Client: The target is bacterial thioredoxin, with this sequence: MSKFGELIDLNIPVLLDFYTEWNEDSKAMNPVLREVAASMGNKVKVIKIDVDKNSQLAEALRVKTLPTLMIYKSGEMKWRQSGEQDAATLVGILKEYV

The starting design is an 89-residue minibinder: QLYSDKENIALMEIQLKYARKNIDLPEVIKQMEDIAEKILEGAKKGDEEFFALNMKKFLEIFIYFFEDSKAPEAKKLVKLARIFLKGLN

Co-folded model of the target and the binder:
């Protein structure tokens, strides 16, 4: 199983944030993700993926614009959206897969 | 380009077949298939830059997903991917 396959093969929802350190819209997601983590605790796993260090994965998943957010559960993509998201939206979606 | 288009395509087809069986991520497989179609398009049109760009993308994705595999077939295909990737420079 690939490195990525192991990250997303969990029985709880996994929220991925594809980001770079130089992108301001990506940086805006940091407090949002902290709020999601605080709200949902151990019911979700939040993972940040640096696109500059994972360009091959970003190509494989067609990540074109940043931030891009994805939700996986049990190795399956359940949701994807490019652009900034707020914590209430993410928590609402994640609760569907808890 | 050290290896012919035909040689690159033959390797790509073997690797795509292996990936379909061993990557349980339909979105990744679809992207690899779309890149493979661009590789075939490049060869048909004689567009060597477009061919090489997409072949490089294909080989790099294959290496990313299989470089840590312990399966003997995967190790062999990754070794070939690295050799052919160097041949595209």
């Amino acid at each position: 199983m690939s490195k990525f396959g192991e990250l997303i093969d969990l029985n709880i929802p996994v929220l991925l944030d594809f980001y770079t350190e130089w992108n301001e819209d990506s940086k805006a997601m940091n407090p949002v993700l902290r709020e999601v983590a605080a709200s949902m605790g151990n019911k979700v796993k939040v993972i940040k993926i640096d696109v500059d260090k994972n360009s091959q994965l970003a190509e494989a998943l067609r990540v074109k614009t940043l931030p891009t957010l994805m939700i996986y559960k049990s190795g399956e993509m359940k949701w994807r959206q490019s652009g900034e998201q707020d914590a209430a939206t993410l928590v609402g979606i994640l609760k569907e897969y808890v | 380009q050290l290896y012919s288009d035909k040689e690159n395509i033959a390797l790509m087809e073997i690797q795509l077949k292996y990936a379909r069986k061993n990557i349980d991520l339909p979105e990744v497989i679809k992207q690899m298939e779309d890149i493979a179609e661009k590789i075939l398009e490049g060869a048909k049109k004689g567009d060597e830059e477009f061919f090489a760009l997409n072949m490089k993308k294909f080989l790099e994705i294959f290496i990313y997903f299989f470089e840590d595999s312990k399966a003997p077939e995967a190790k062999k295909l990754v070794k070939l991917a690295r050799i052919f990737l160097k041949g595209l420079n």

Where do the two meet?

Consultant: The site is a largely helical patch of the target. It offers the nonpolar Phe4, Ile8, Leu57, Ala60 and Leu61, the charged Lys3, Glu59 and Arg62, and Tyr72 and Met77 from nearby strands. The binder faces it with its second and third helices and adjoining loops. All structures and binding outcomes here are predictions, with no laboratory measurement behind them.

Client: The first round is D34E. How does it fare?

Consultant: It is predicted to weaken binding greatly. Asp34, in the binder's second helix, forms a salt bridge with target Arg62, whereas the glutamate variant has no reliable placement on the target. The charge is the same, so the extra methylene is presumably a poor fit. The starting design remains the current lead.

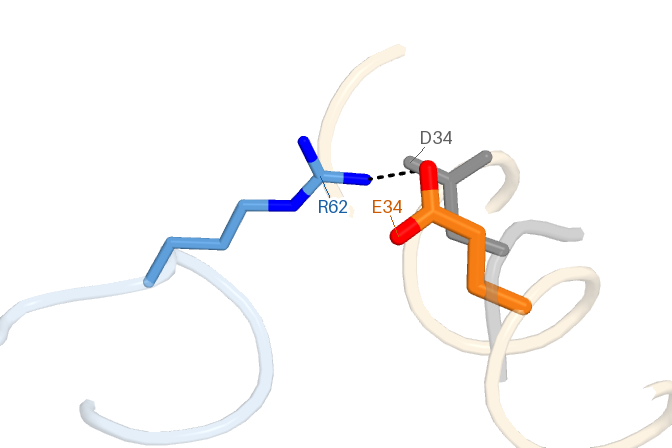
Binder replacement D34E beside target Arg62, with the old side chain gray, the new one orange and the target residue blue. Here and below, any dashes link polar atoms that lie close in one sampled model; the text counts only contacts that most of the models share.

Client: What about D24K?

Consultant: This is expected to be a stronger binder, and it becomes the current lead. Aspartate and lysine alike only graze target Gly75 from this binder loop. Nearby, binder Leu25 gains contact with target Ile8, while binder Glu27 loses contact with target Leu61. The loop may settle differently, but the lysine's own contacts don't explain the gain.

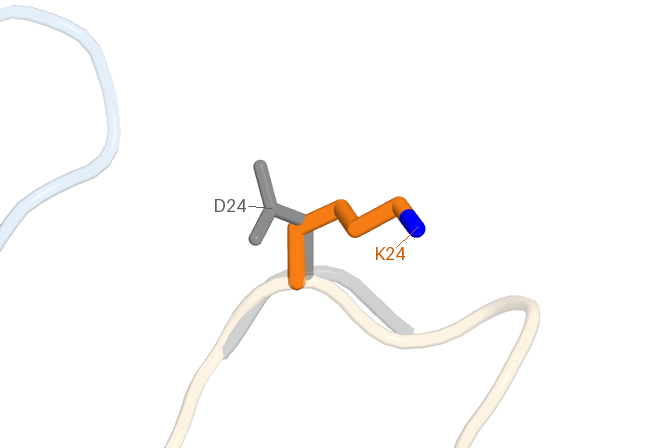
Binder replacement D24K, with no target residue near enough to be drawn.

Client: How does Q31N compare with that lead?

Consultant: A much weaker binder is expected, so glutamine stays. From the binder's second helix, Gln31 hydrogen-bonds to target Glu59, including its backbone, and to Arg62, while resting against Ala60 and Arg62. Asparagine bonds to the target backbone at Glu59 and Ala60 and keeps its hold on Arg62, but the binder shifts and its Leu25 leaves target Ile8. The shorter amide probably reaches its partners only by displacing the binder.

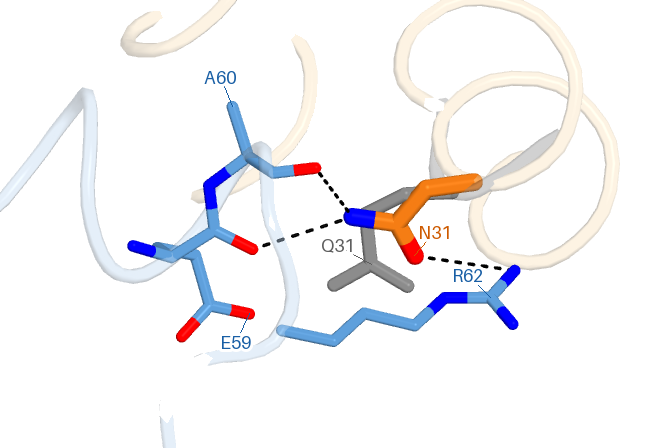
Binder replacement Q31N with target Glu59, Ala60 and Arg62.

Client: And K30A, next door?

Consultant: It is predicted to strengthen binding, making D24K/K30A the current lead. Binder Lys30 hardly meets target Arg62, but with alanine there, the backbone at this position hydrogen-bonds to it. Removing a positive charge may let the arginine approach, and alanine also suits a helix.

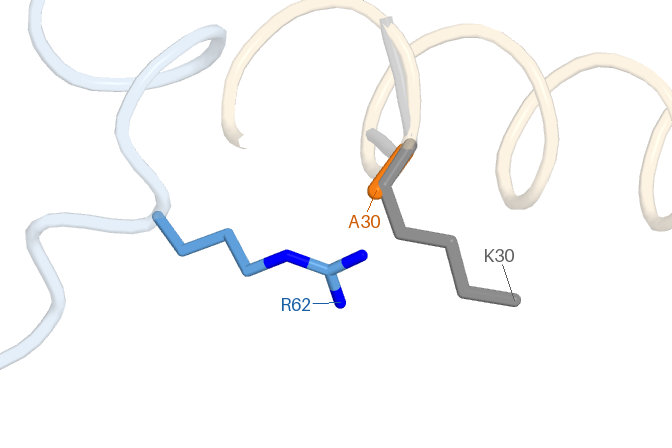
Binder replacement K30A beside target Arg62.

Client: What does L25P do?

Consultant: Binding is predicted to weaken, and the lead is unchanged. Leu25, in a binder loop, lies against target Phe4 and Ile8. Proline keeps both and adds target Tyr72. Elsewhere, binder Lys24 gains a salt bridge to target Asp9, binder Val28 meets target Leu61, and binder Tyr64 hydrogen-bonds to target Asn54. However, the backbone bond from binder Ala30 to target Arg62 disappears. That loss or proline's rigidity may outweigh the additions, so more contacts need not mean a better design.

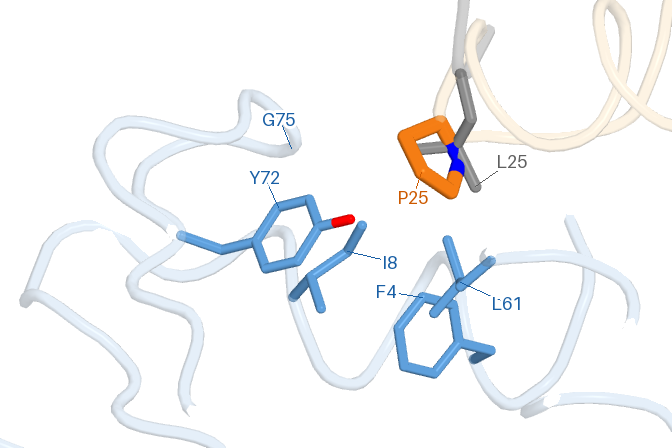
Binder replacement L25P among target Phe4, Ile8, Leu61, Tyr72 and Gly75.

Client: And L25S at the same position?

Consultant: That replacement is predicted to weaken binding sharply and is set aside. No dependable bound arrangement emerges. Serine is small and polar, so it likely cannot cover the greasy surface of target Phe4 and Ile8 as leucine does.

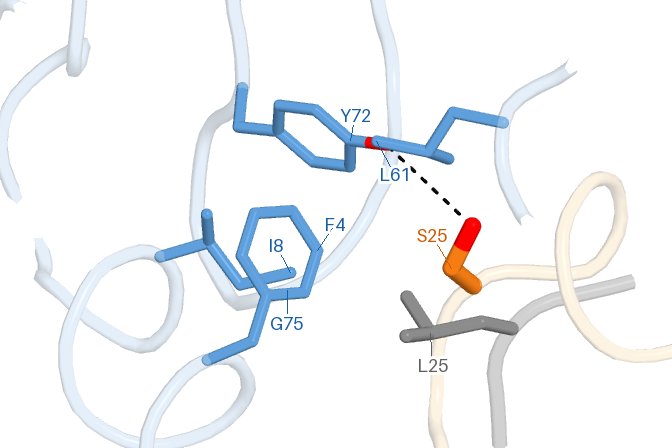
Binder replacement L25S among target Phe4, Ile8, Leu61, Tyr72 and Gly75.

Client: The next round is E27R. What happens?

Consultant: It is expected to be a far weaker binder, so the lead stands. Glu27, in the binder's second helix, hydrogen-bonds to target Tyr72 and sits against both that ring and target Met77. With arginine, the binder cannot be placed with confidence. Arginine is longer, oppositely charged and unable to accept a hydrogen bond as a carboxylate does, any of which could spoil the fit.

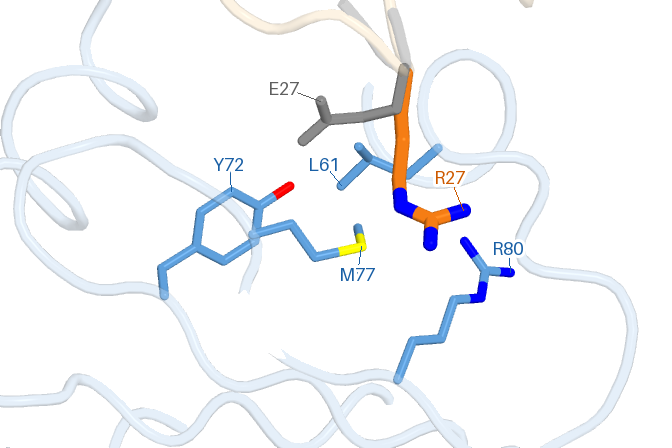
Binder replacement E27R, laid onto the earlier design's pose, with target Leu61, Tyr72, Met77 and Arg80.

Client: How about E60N?

Consultant: Predicted binding is about the same, and the replacement is not kept. Glu60, in the binder's third helix, only brushes target Gln56. Asparagine sits more closely against it, with no evident benefit.

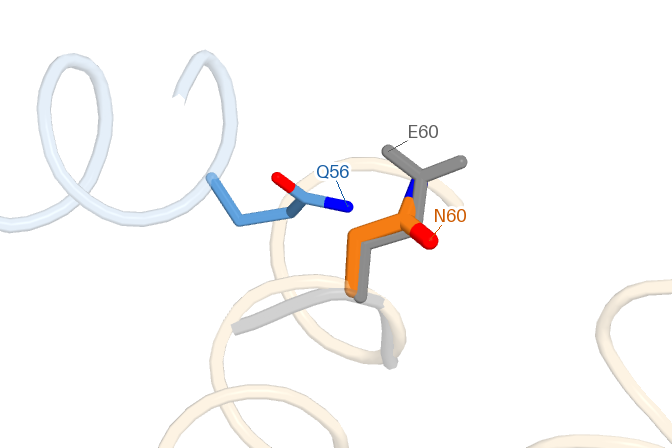
Binder replacement E60N beside target Gln56.

Client: What comes of E27I?

Consultant: It is predicted to weaken binding, so glutamate stays. Isoleucine leans on target Leu61 and Arg62 instead of Tyr72 and Met77, and binder Phe65 loses contact with target Ser2. The new packing apparently doesn't repay the lost hydrogen bond. Together with the arginine result, this suggests that target Tyr72 favors an acceptor here.

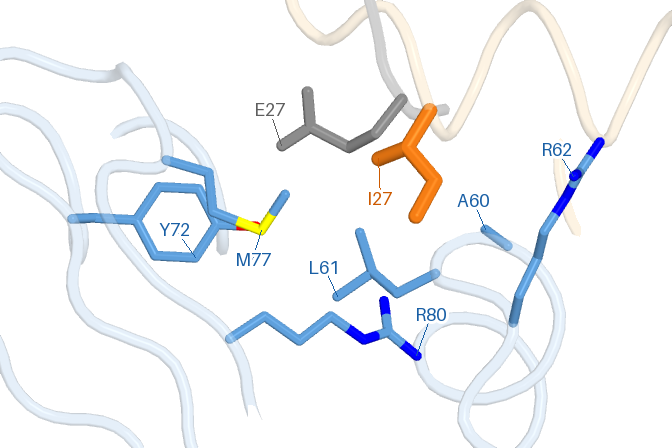
Binder replacement E27I with target Ala60, Leu61, Arg62, Tyr72, Met77 and Arg80.

Client: And E60S?

Consultant: No real change in binding is expected, and the lead stays as it is. Like glutamate, serine makes only glancing contact with target Gln56, which fits a position at the edge of the interface.

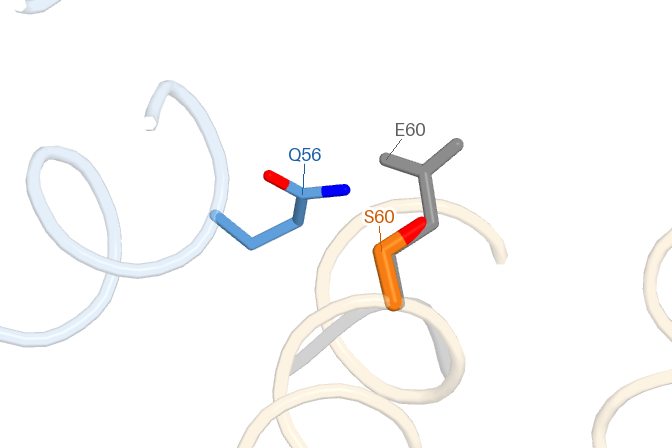
Binder replacement E60S beside target Gln56.

Client: Where does L25H come out?

Consultant: It is expected to be a much weaker binder and is dropped. Histidine still lies against target Phe4 and Ile8, so the contacts alone don't explain it. Its flat, polar ring is probably a poor partner for those nonpolar side chains. With proline and serine also behind leucine, the position seems to want a sizeable aliphatic group.

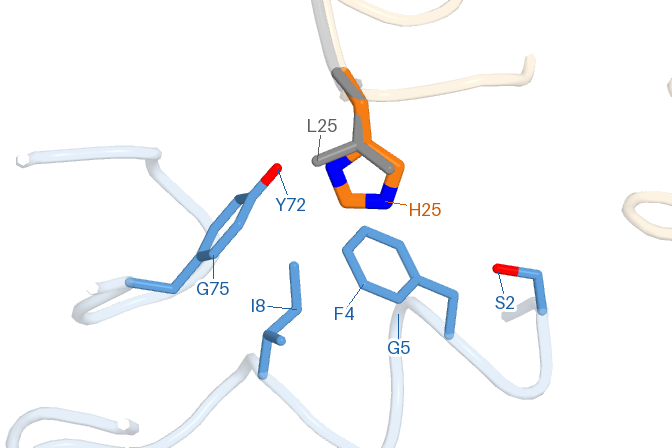
Binder replacement L25H with target Ser2, Phe4, Gly5, Ile8, Tyr72 and Gly75.

Client: What is the outcome for D68Y?

Consultant: Binding is predicted to hold roughly level, so aspartate is retained. Binder Asp68, in a loop, scarcely reaches target Lys3, while tyrosine rests against it. The added packing may simply offset the loss of a weak charge attraction.

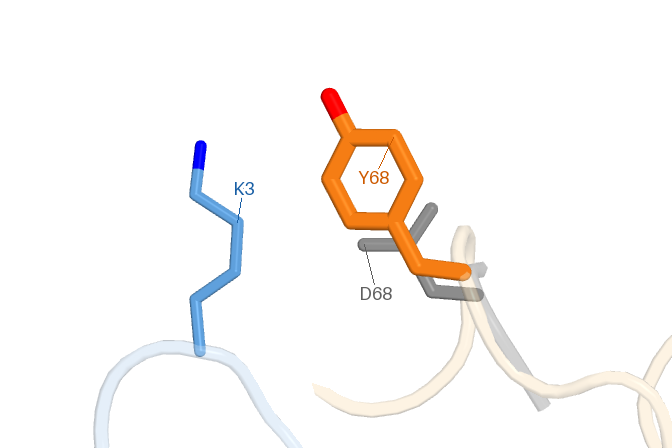
Binder replacement D68Y beside target Lys3.

Client: How does K57N do?

Consultant: This one is predicted to weaken binding substantially, and lysine stays. From the binder's third helix, Lys57 lies along target Glu59 and forms a salt bridge with it. Asparagine makes almost no contact there, so both length and positive charge likely matter.

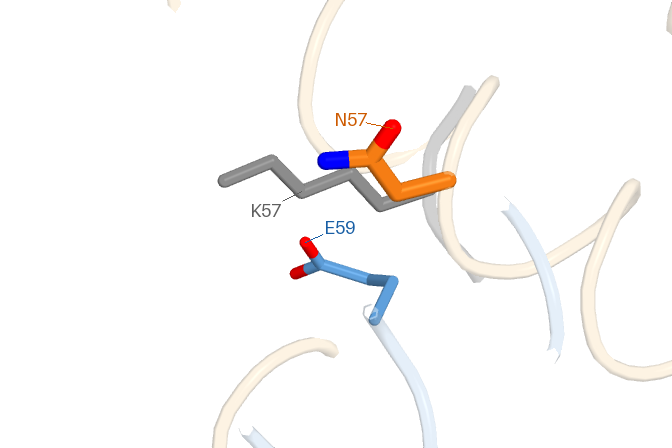
Binder replacement K57N beside target Glu59.

Client: What about V28M?

Consultant: A far weaker binder is expected, leaving the lead in place. Val28, in the binder's second helix, fits against target Ala60, and the methionine variant yields no trustworthy complex. Packing against an alanine brings the two chains close, plausibly leaving no room for a longer side chain, even a hydrophobic one.

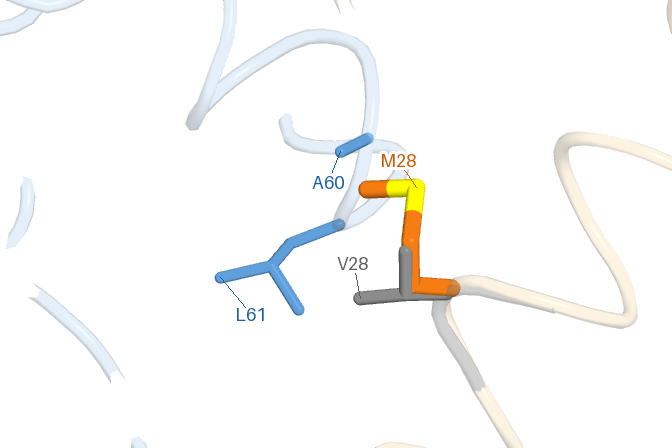
Binder replacement V28M, laid onto the earlier design's pose, with target Ala60 and Leu61.

Client: And D34G?

Consultant: It is predicted to weaken binding and is not carried forward. Glycine makes no lasting contact with the target, so the salt bridge to target Arg62 goes, as does the backbone bond from binder Ala30 to that arginine. Aspartate may hold the arginine in position for both. Glutamate's larger penalty earlier hints that an ill-fitting side chain costs more here than a missing one, although the lead differs between those rounds.

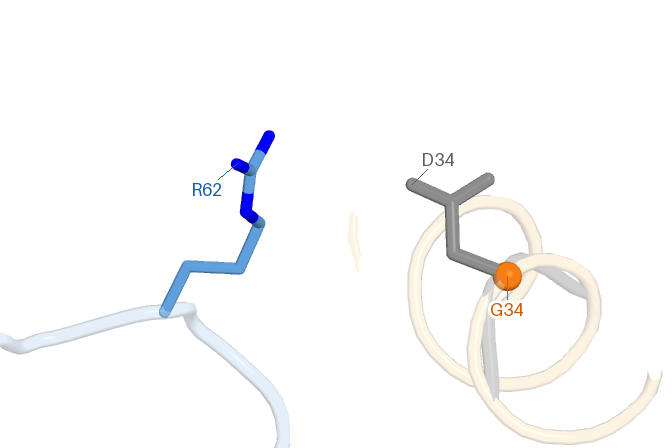
Binder replacement D34G beside target Arg62.

Client: What does E60G do?

Consultant: It is predicted to strengthen binding and joins the current lead. Glycine, like glutamate, only skims target Gln56, so the contacts offer no explanation. Losing the charge is unlikely to be enough, since asparagine and serine lose it too. Having no side chain might let the binder's third helix settle differently, but that is conjecture.

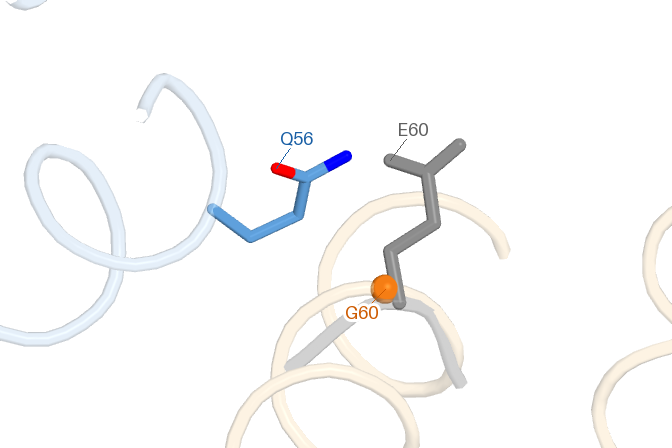
Binder replacement E60G beside target Gln56.

Client: Which design ranks best overall?

Consultant: D24K/K30A/E60G, which is expected to be a much stronger binder than the start and has a confidently modelled interface. Its sequence is: QLYSDKENIALMEIQLKYARKNIKLPEVIAQMEDIAEKILEGAKKGDEEFFALNMKKFLGIFIYFFEDSKAPEAKKLVKLARIFLKGLN

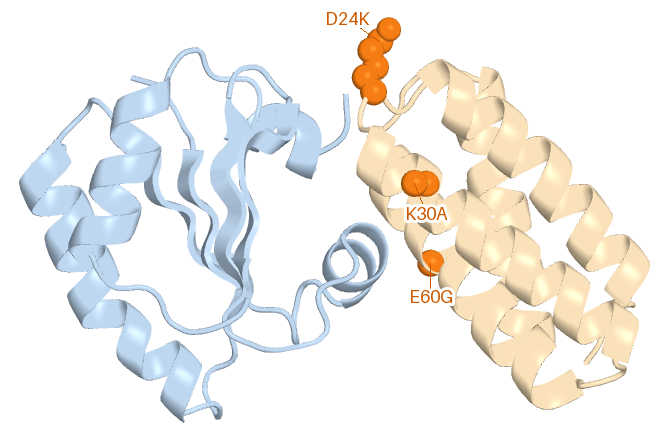
The whole final complex, with the target pale blue, the binder pale orange and the side chains that differ from the start as orange spheres.

Client: So what does this target want from a binder?

Consultant: The predictions favor polar side chains of just the right reach around target Glu59 and Arg62. Binder Gln31 hydrogen-bonds to both, binder Lys57 pairs with the glutamate, and binder Asp34 pairs with the arginine. They also favor an acceptor, binder Glu27, facing target Tyr72, an aliphatic binder Leu25 on target Phe4, and a compact binder Val28 against target Ala60.

Binder Ile61, Tyr64 and Phe65 add packing, and binder Glu67 forms a salt bridge with target Lys3, though no round tests them. At the binder's periphery, the predictions prefer lysine at 24, alanine at 30 and glycine at 60, with a direct contact to account only for the alanine.

They argue against proline or polar residues at binder position 25, arginine or isoleucine at 27, a longer side chain at 28, and removing the charge at 34 or 57. Even conservative replacements call for caution, because one methylene too few at 31 or too many at 34 is predicted to weaken binding greatly.